Mutating a minibinder against a phosphoglycerate mutase family protein

The target is a phosphoglycerate mutase family protein from Alphaproteobacteria.

Target sequence: MPLLIAMRHAKAVDRMQAEDDFDRGLTERGVADADRAAQAIEKAGLTVSHALVSPARRTRETWKRISASVGEPRVNDPMALYHASPDMLERAIAEQLEDGAEAIMLVGHNPGIGALVHMLAVQAEAASDLPYGWPTSALAGFDVRIENKRPVATKRILYFNPKAD

Starting binder sequence: GDKKVTDNLDEFLEVLYYFPIFLGLTARDVREAAEAFRKDGTPETREKLADAIEEFEDEIKDNLVAPEQARRL

Co-folded model of the target and the binder:
Amino acid sequence: MPLLIAMRHAKAVDRMQAEDDFDRGLTERGVADADRAAQAIEKAGLTVSHALVSPARRTRETWKRISASVGEPRVNDPMALYHASPDMLERAIAEQLEDGAEAIMLVGHNPGIGALVHMLAVQAEAASDLPYGWPTSALAGFDVRIENKRPVATKRILYFNPKAD
Amino acid sequence: GDKKVTDNLDEFLEVLYYFPIFLGLTARDVREAAEAFRKDGTPETREKLADAIEEFEDEIKDNLVAPEQARRL
């Protein structure tokens, strides 16, 4: 069954510390949290074949901390992922699954990532221990299938939140 | 469908729909952490409250971009 790991980028510098939002990079804490997220995936023994990474600096820098731990997958980073809606994220995931992807990691932004994760967690009957919002560097992994050109989760297999520990 | 003006508008409207809902959910995390701290003011509940407030601030800062994107339609 295909795997989907969905992650919100790690903590980024304030908007005023960058030329624009697209160029906001990670804080030192953000780098540390991304490294902890990579360790959580590694400890779960999970690897991925495909990555969907928003082209923003903060999502690319988050991905840089993680990519070696998940097997250095093929990366797609279209501008459509920059502040993508949940519907856009679902379509991007479905396209990869339809192309035969067996394990996908998505690194993106709220509200899209948070809404996507909560929808999948509800489908998997595994939402009760999640925060109402979705924090930076938090990730969740799901077994998914395609139904009606959308990913549908059947089980949550991973949850990491640097602020929960 | 078609990647014309309507596709960009639909994307903006969906983000606009979810932003206030998700901001409210993050604020609910703050309220629950605040109640926990009020009931049991330990270093742990203080840290959880500080973390929740930080995430709420980050949610605001990250989502200010959506209005800027709309101005490009």

Nothing here is measured in a lab: the structures and the effects of mutations are all computed predictions.

The first mutant, Glu55Tyr/Lys61Tyr, alters the binder's second helix. Glu55 forms salt bridges with target Arg8 and Lys163 and hydrogen-bonds to Thr136, while binder Lys61 pairs with target Asp14. The predicted outcome for target engagement is a large loss. The mutant cannot be placed reliably, so its contacts are unknown, but two bulky rings may be poor substitutes for paired charges. The parent sequence, meaning the best design so far and the basis of each new mutant, stays as it is.

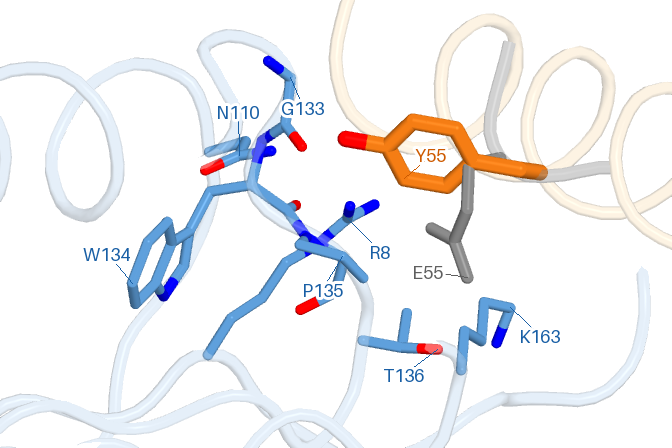
Glu55Tyr near target Arg8, Thr136 and Lys163, with the old side chain gray, the new one orange and target residues blue. Here and below, any dashes link polar atoms that lie close in one sampled model; the text follows the consensus of the predictions, so the two can differ.

Val65Glu replaces a second-helix valine that rests against target Asp21 and His83. When it is introduced, the predicted complex is about as tight as before. The glutamate still meets Asp21 and trades His83 for a salt bridge with target Arg15, an exchange that may roughly balance. The parent sequence keeps valine.

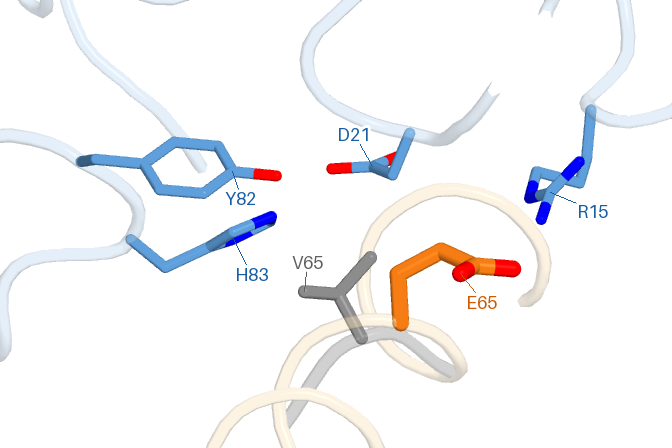
Val65Glu with target Arg15, Asp21 and His83.

Arg28His changes a first-helix residue lying against target Tyr132. This variant is much like the parent sequence in predicted binding and is not kept. Histidine lies against the same ring, which suggests that the contact does not require arginine, although binder Glu32 loses its hold on that tyrosine.

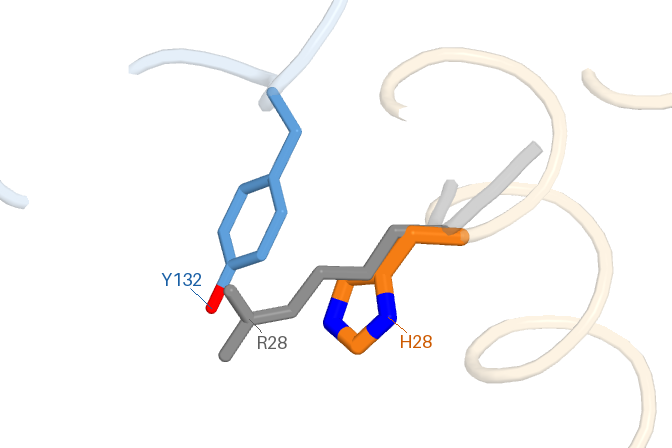
Arg28His beside target Tyr132.

Glu11Leu/Phe22Ile also lies in the first helix. Glu11 hydrogen-bonds to target Ser85 and touches Met88, while binder Phe22 covers target Pro111, Gly114, His118 and Gly133. When the pair is modeled, the stability of the complex is essentially unaffected. Leu11 settles against target Tyr82 and His83, and Ile22 only grazes the surface. New packing at one site may offset losses at the other. Neither mutation is carried forward.

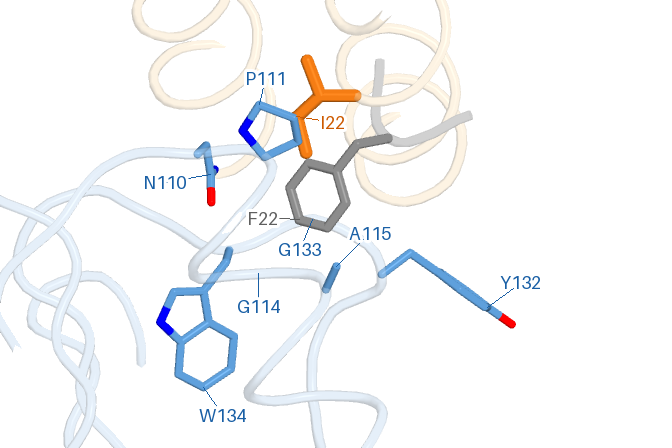
Phe22Ile with target Asn110, Pro111, Gly114 and Gly133.

Arg28Asn/Glu59Asp shortens a side chain on each helix. Arg28 contacts target Tyr132, and Glu59 makes a salt bridge to target Arg8 and a hydrogen bond to Asn110. The mutant is predicted to bind about as tightly as the parent sequence, which is retained. Asn28 still meets the tyrosine and Asp59 preserves both polar links, probably explaining why little changes.

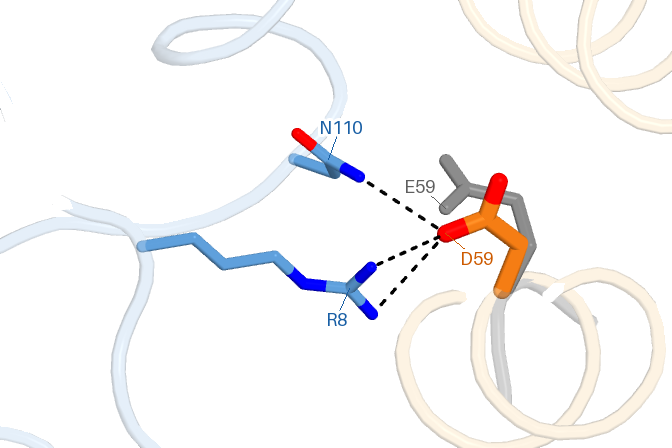
Glu59Asp with target Arg8 and Asn110.

Asp29Leu/Glu32Val removes two acids from the first helix. Asp29 hydrogen-bonds to the backbone of target Tyr132 and Gly133, and Glu32 to the tyrosine's side chain. In computed binding, the variant is about unchanged, and it is set aside. Neither new residue holds a steady contact, while binder Asp58 gains contacts with target Arg8 and Thr136. Either these compensate, or the lost bonds are worth little more than bonds to water.

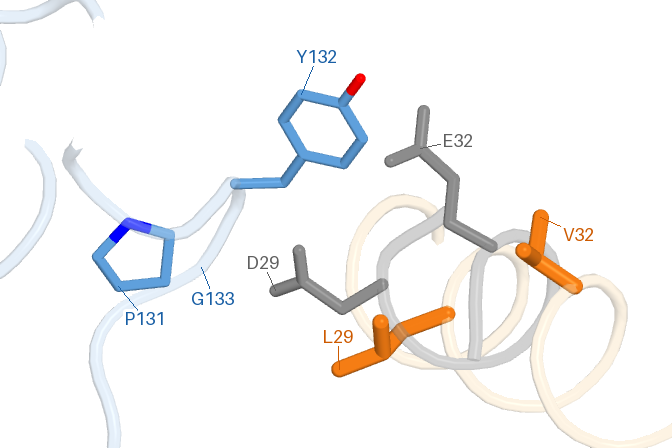
Asp29Leu/Glu32Val near target Pro131, Tyr132 and Gly133.

Phe22Glu puts an acid in place of the first-helix ring that covers target Pro111, Gly114, His118 and Gly133. The predicted outcome for engagement is an improvement, and Glu22 enters the parent sequence. It stays against Pro111 and adds hydrogen bonds to target Asn110 and the backbone of Trp134. The likely lesson is that a site occupied by a hydrophobic residue can offer polar partners, which neither phenylalanine nor isoleucine can satisfy.

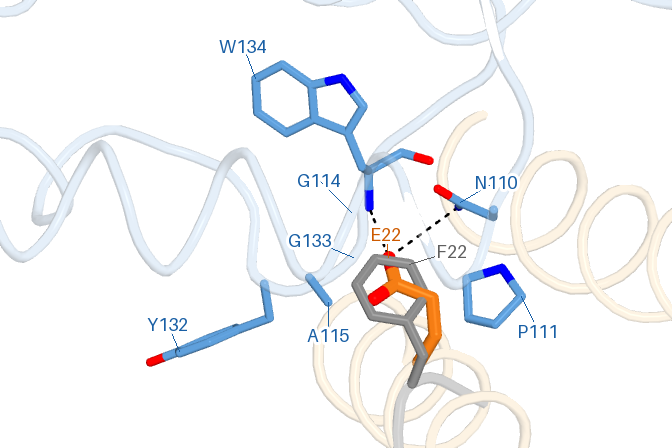
Phe22Glu with target Asn110, Pro111 and Trp134.

Glu55Asn/Ala66Ile changes the second helix. Glu55 now lies against target Pro135, hydrogen-bonds to Thr136 and pairs with Lys163, while binder Ala66 has no lasting contact. When both mutations are introduced, the predicted complex is much tighter, and both join the parent sequence. Asn55 stays against Pro135 and Lys163 and hydrogen-bonds to the lysine, and Ile66 brushes target His83 and Pro111. A compact amide may fit better, or isoleucine may add useful nonpolar surface. These modest changes do not fully explain so large a gain, and neither mutation can be credited alone.

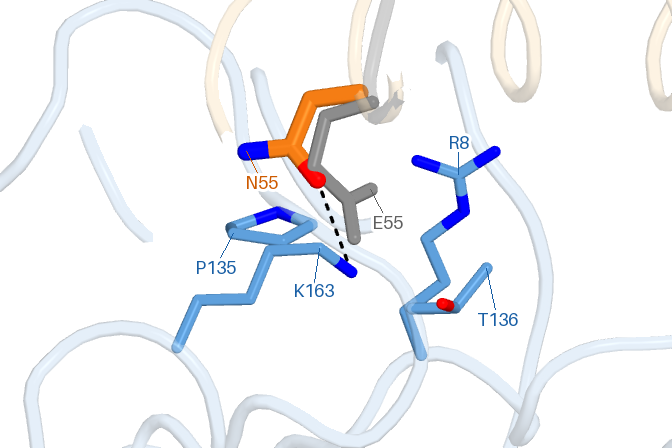
Glu55Asn with target Arg8, Pro135, Thr136 and Lys163.

Glu59Lys/Glu68Phe replaces two second-helix acids. Glu59 engages target Arg8 and Asn110, and Glu68 pairs with target Arg15. This variant is predicted to be a far weaker binder than the parent sequence and is dropped. No dependable bound arrangement emerges. Plausibly, both salt bridges are lost and the lysine is repelled by Arg8.

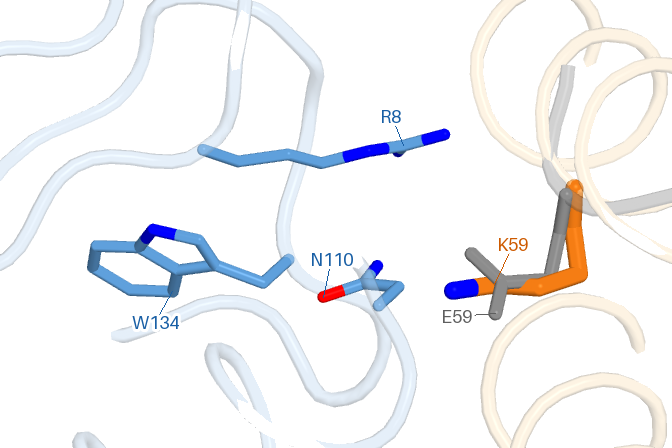
Glu59Lys near target Arg8, Asn110 and Trp134.

Asp62Phe changes a second-helix residue that bridges target Arg8 and Arg24 and has a backbone hydrogen bond with target His83. When it is modeled, the complex is greatly destabilized, so Asp62 stays. The phenylalanine lies against target Asp14, the binder shifts, and its Glu11 loses the hydrogen bonds to target Ser85. A small carboxylate held by two arginines appears to help position the whole binder, which a neutral ring cannot do in the same way.

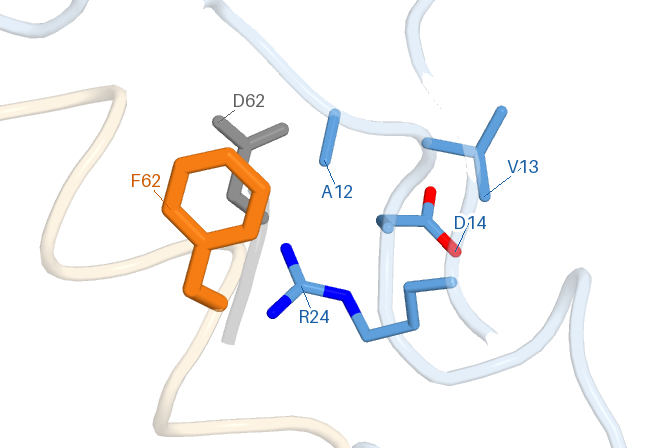
Asp62Phe near target Asp14 and Arg24, with the old binder laid onto the new pose.

Leu25Gly removes a first-helix side chain that leans on target Tyr132. The mutant is expected to bind about as tightly as the parent sequence and is not adopted. Glycine only skims Tyr132 and Gly133, but binder Glu22 and Thr26 now meet target Gly133, perhaps making up for the missing leucine.

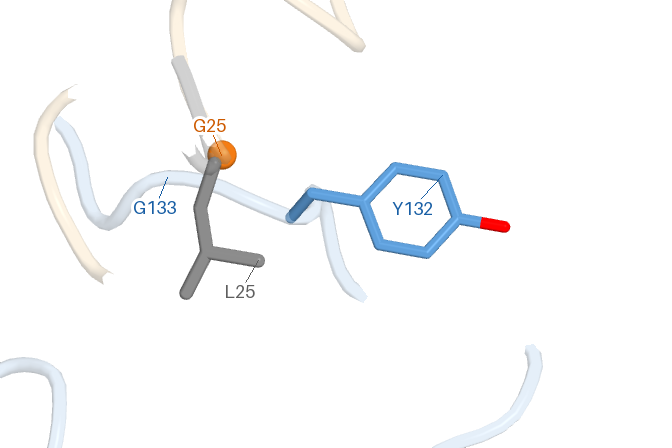
Leu25Gly beside target Tyr132 and Gly133.

Asp29Glu/Glu59Asp lengthens one acid and shortens another. Asp29 bonds to the target backbone at Tyr132 and Gly133, and Glu59 to target Arg8 and Asn110. In predicted binding, the variant is impaired, and it is discarded. Both new residues keep those polar links, but Asp59 no longer packs against Asn110, and binder Glu22 moves from target Pro111 to Gly133. Since Asp59 is tolerated in an earlier mutant, the cause may be Glu29, the combination or the changed parent sequence. Conserving charge does not guarantee the same fit.

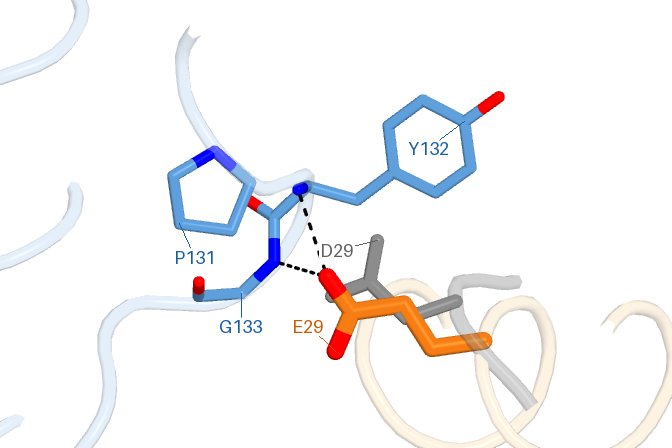
Asp29Glu with target Pro131, Tyr132 and Gly133.

Tyr18Phe/Thr26Asn sits in the first helix, where Tyr18 covers target Pro86, Pro111 and Ala115, and Thr26 just reaches target Gly133. The computed outcome for engagement is no real change, so the parent sequence stands. Both new residues reproduce the old contacts, suggesting that this nonpolar patch uses the ring at position 18 and has little need of its hydroxyl.

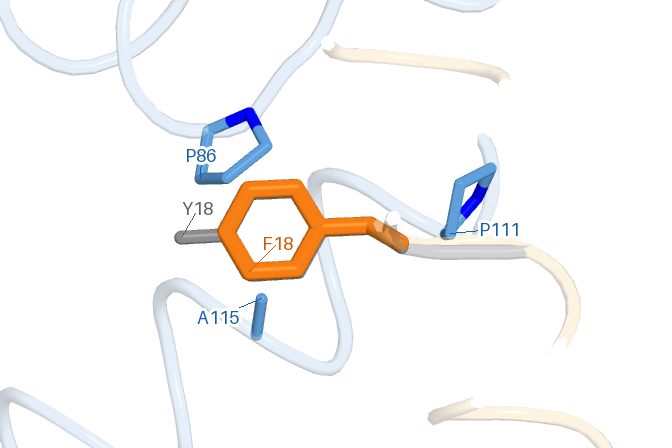
Tyr18Phe with target Pro86, Pro111 and Ala115.

Asn63Thr alters a second-helix residue that hydrogen-bonds to target His83. When it is introduced, the predicted complex is weaker, and Asn63 is retained. Threonine makes no persistent contact, probably because its hydroxyl sits too close to the backbone to reach the histidine. Extra packing along the binder's first helix does not appear to compensate.

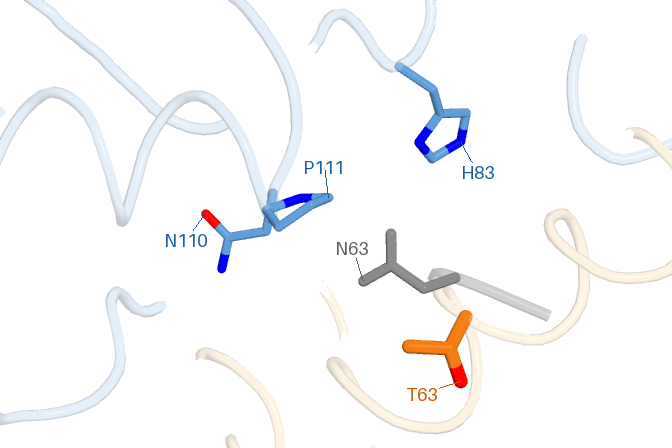
Asn63Thr near target His83, Asn110 and Pro111.

Val5Gln/Asn55Leu changes a loop valine resting on target His83 and the asparagine that hydrogen-bonds to target Lys163. The variant is predicted to be a weaker binder than the parent sequence and is not kept. Gln5 loses the histidine, while Leu55 still packs against target Pro135 and Lys163 but cannot make the hydrogen bond. Either loss could be responsible.

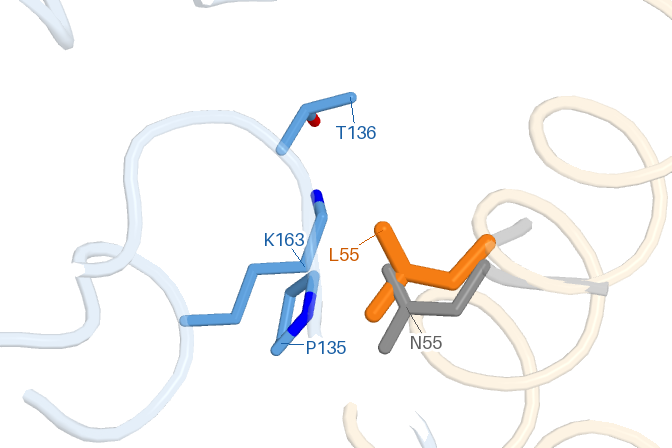
Asn55Leu with target Pro135, Thr136 and Lys163.

Asp51Glu/Glu54Gly falls in the second helix. Asp51 touches target Lys163, and Glu54 forms salt bridges with target Lys11, Arg29 and Lys163. When the pair is modeled, the complex is strongly destabilized, and the parent sequence remains. Glu51 keeps its contact, but Gly54 has none, and binder Asn55 lets go of Lys163. Taking the acid away from this basic cluster is the likeliest cause, and glycine may also loosen the helix, though neither mutation is tested alone.

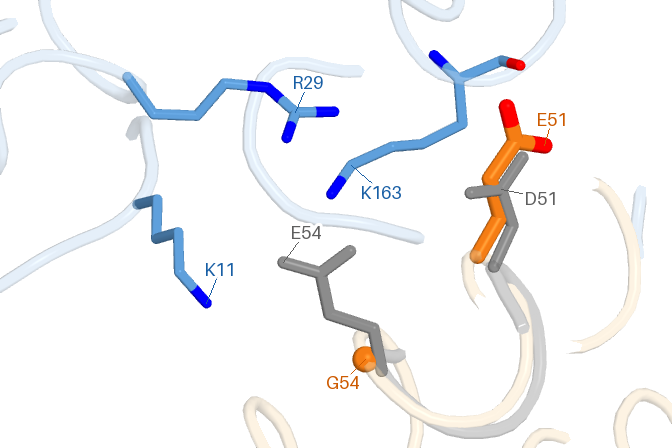
Asp51Glu/Glu54Gly with target Lys11, Arg29 and Lys163.

Glu32Ile replaces a first-helix acid lying against target Tyr132. The mutant is predicted to bind less tightly than the parent sequence, so Glu32 stays. Isoleucine touches the same tyrosine, and the contacts do not explain the loss. Valine is tolerated here alongside Asp29Leu in the starting design, so a general rule against branched nonpolar residues does not follow.

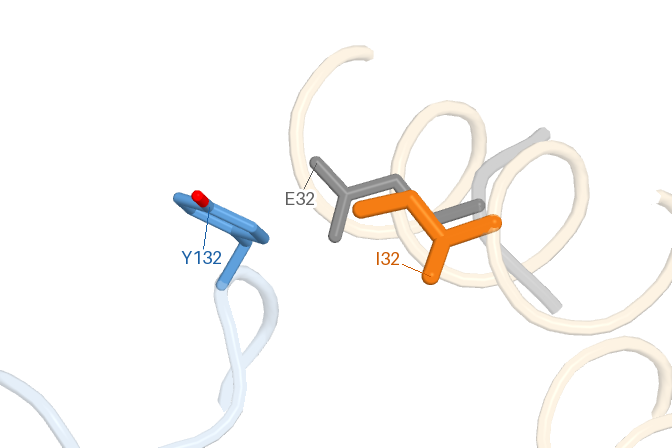
Glu32Ile beside target Tyr132.

Gly1Met adds a side chain at the binder's N-terminus, where glycine makes glancing contact with target Asp20. In computed binding, the variant is severely impaired, and it is not carried forward. Methionine finds no steady partner. Binder Glu11 and Glu22 lose packing against target Met88 and Pro111, respectively, while binder Glu14 gains contacts. These distant changes give no clear reason for so large an effect.

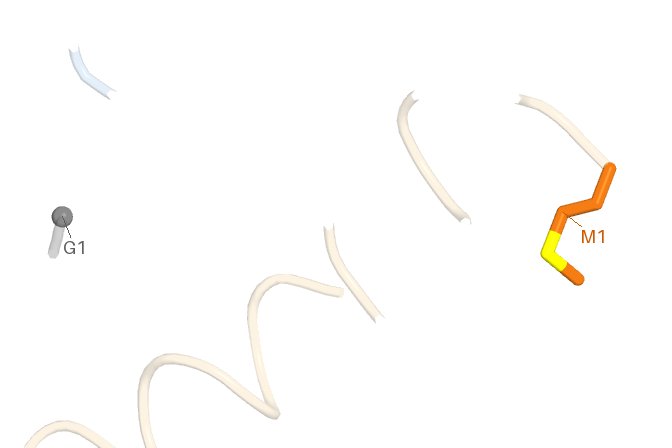
Gly1Met, with the old binder laid onto the new pose and no target residue close enough to be drawn.

The best design overall is Phe22Glu/Glu55Asn/Ala66Ile, which has a confidently modeled interface and is predicted to bind far better than the start.

Final binder sequence: GDKKVTDNLDEFLEVLYYFPIELGLTARDVREAAEAFRKDGTPETREKLADAIENFEDEIKDNLVIPEQARRL

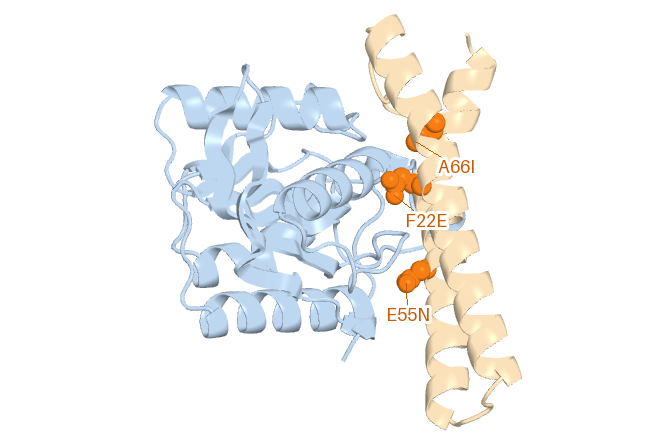
The whole final complex, with the target pale blue, the binder pale orange and the Phe22Glu/Glu55Asn/Ala66Ile side chains as orange spheres.

The predictions favor a binder whose second helix presents acids to the target's basic residues: Glu54 to Lys11, Arg29 and Lys163, Glu59 to Arg8, and Asp62 to Arg8 and Arg24. Binder Asp58, Lys61 and Glu68 add charge pairs whose individual worth is untested. Neutral amides suit the neighboring sites, with Asn63 reaching target His83 and Asn55 reaching target Lys163, the latter favored together with Ile66.

On the first helix, the predictions accept tyrosine or phenylalanine at position 18 over target Pro86, Pro111 and Ala115. They prefer glutamate at position 22, although in the final model it only packs against target Pro111 and Gly114, so its earlier hydrogen bonds are an uncertain explanation. Binder positions 25, 28, 29 and 32 around target Tyr132 are more forgiving, but no change tried there helps and some hurt.

The predictions argue against replacing the second helix's paired acids with aromatic rings, glycine or lysine, against threonine at position 63, and against methionine in place of Gly1. Above all, they favor matched charges and polar side chains that reach their partners.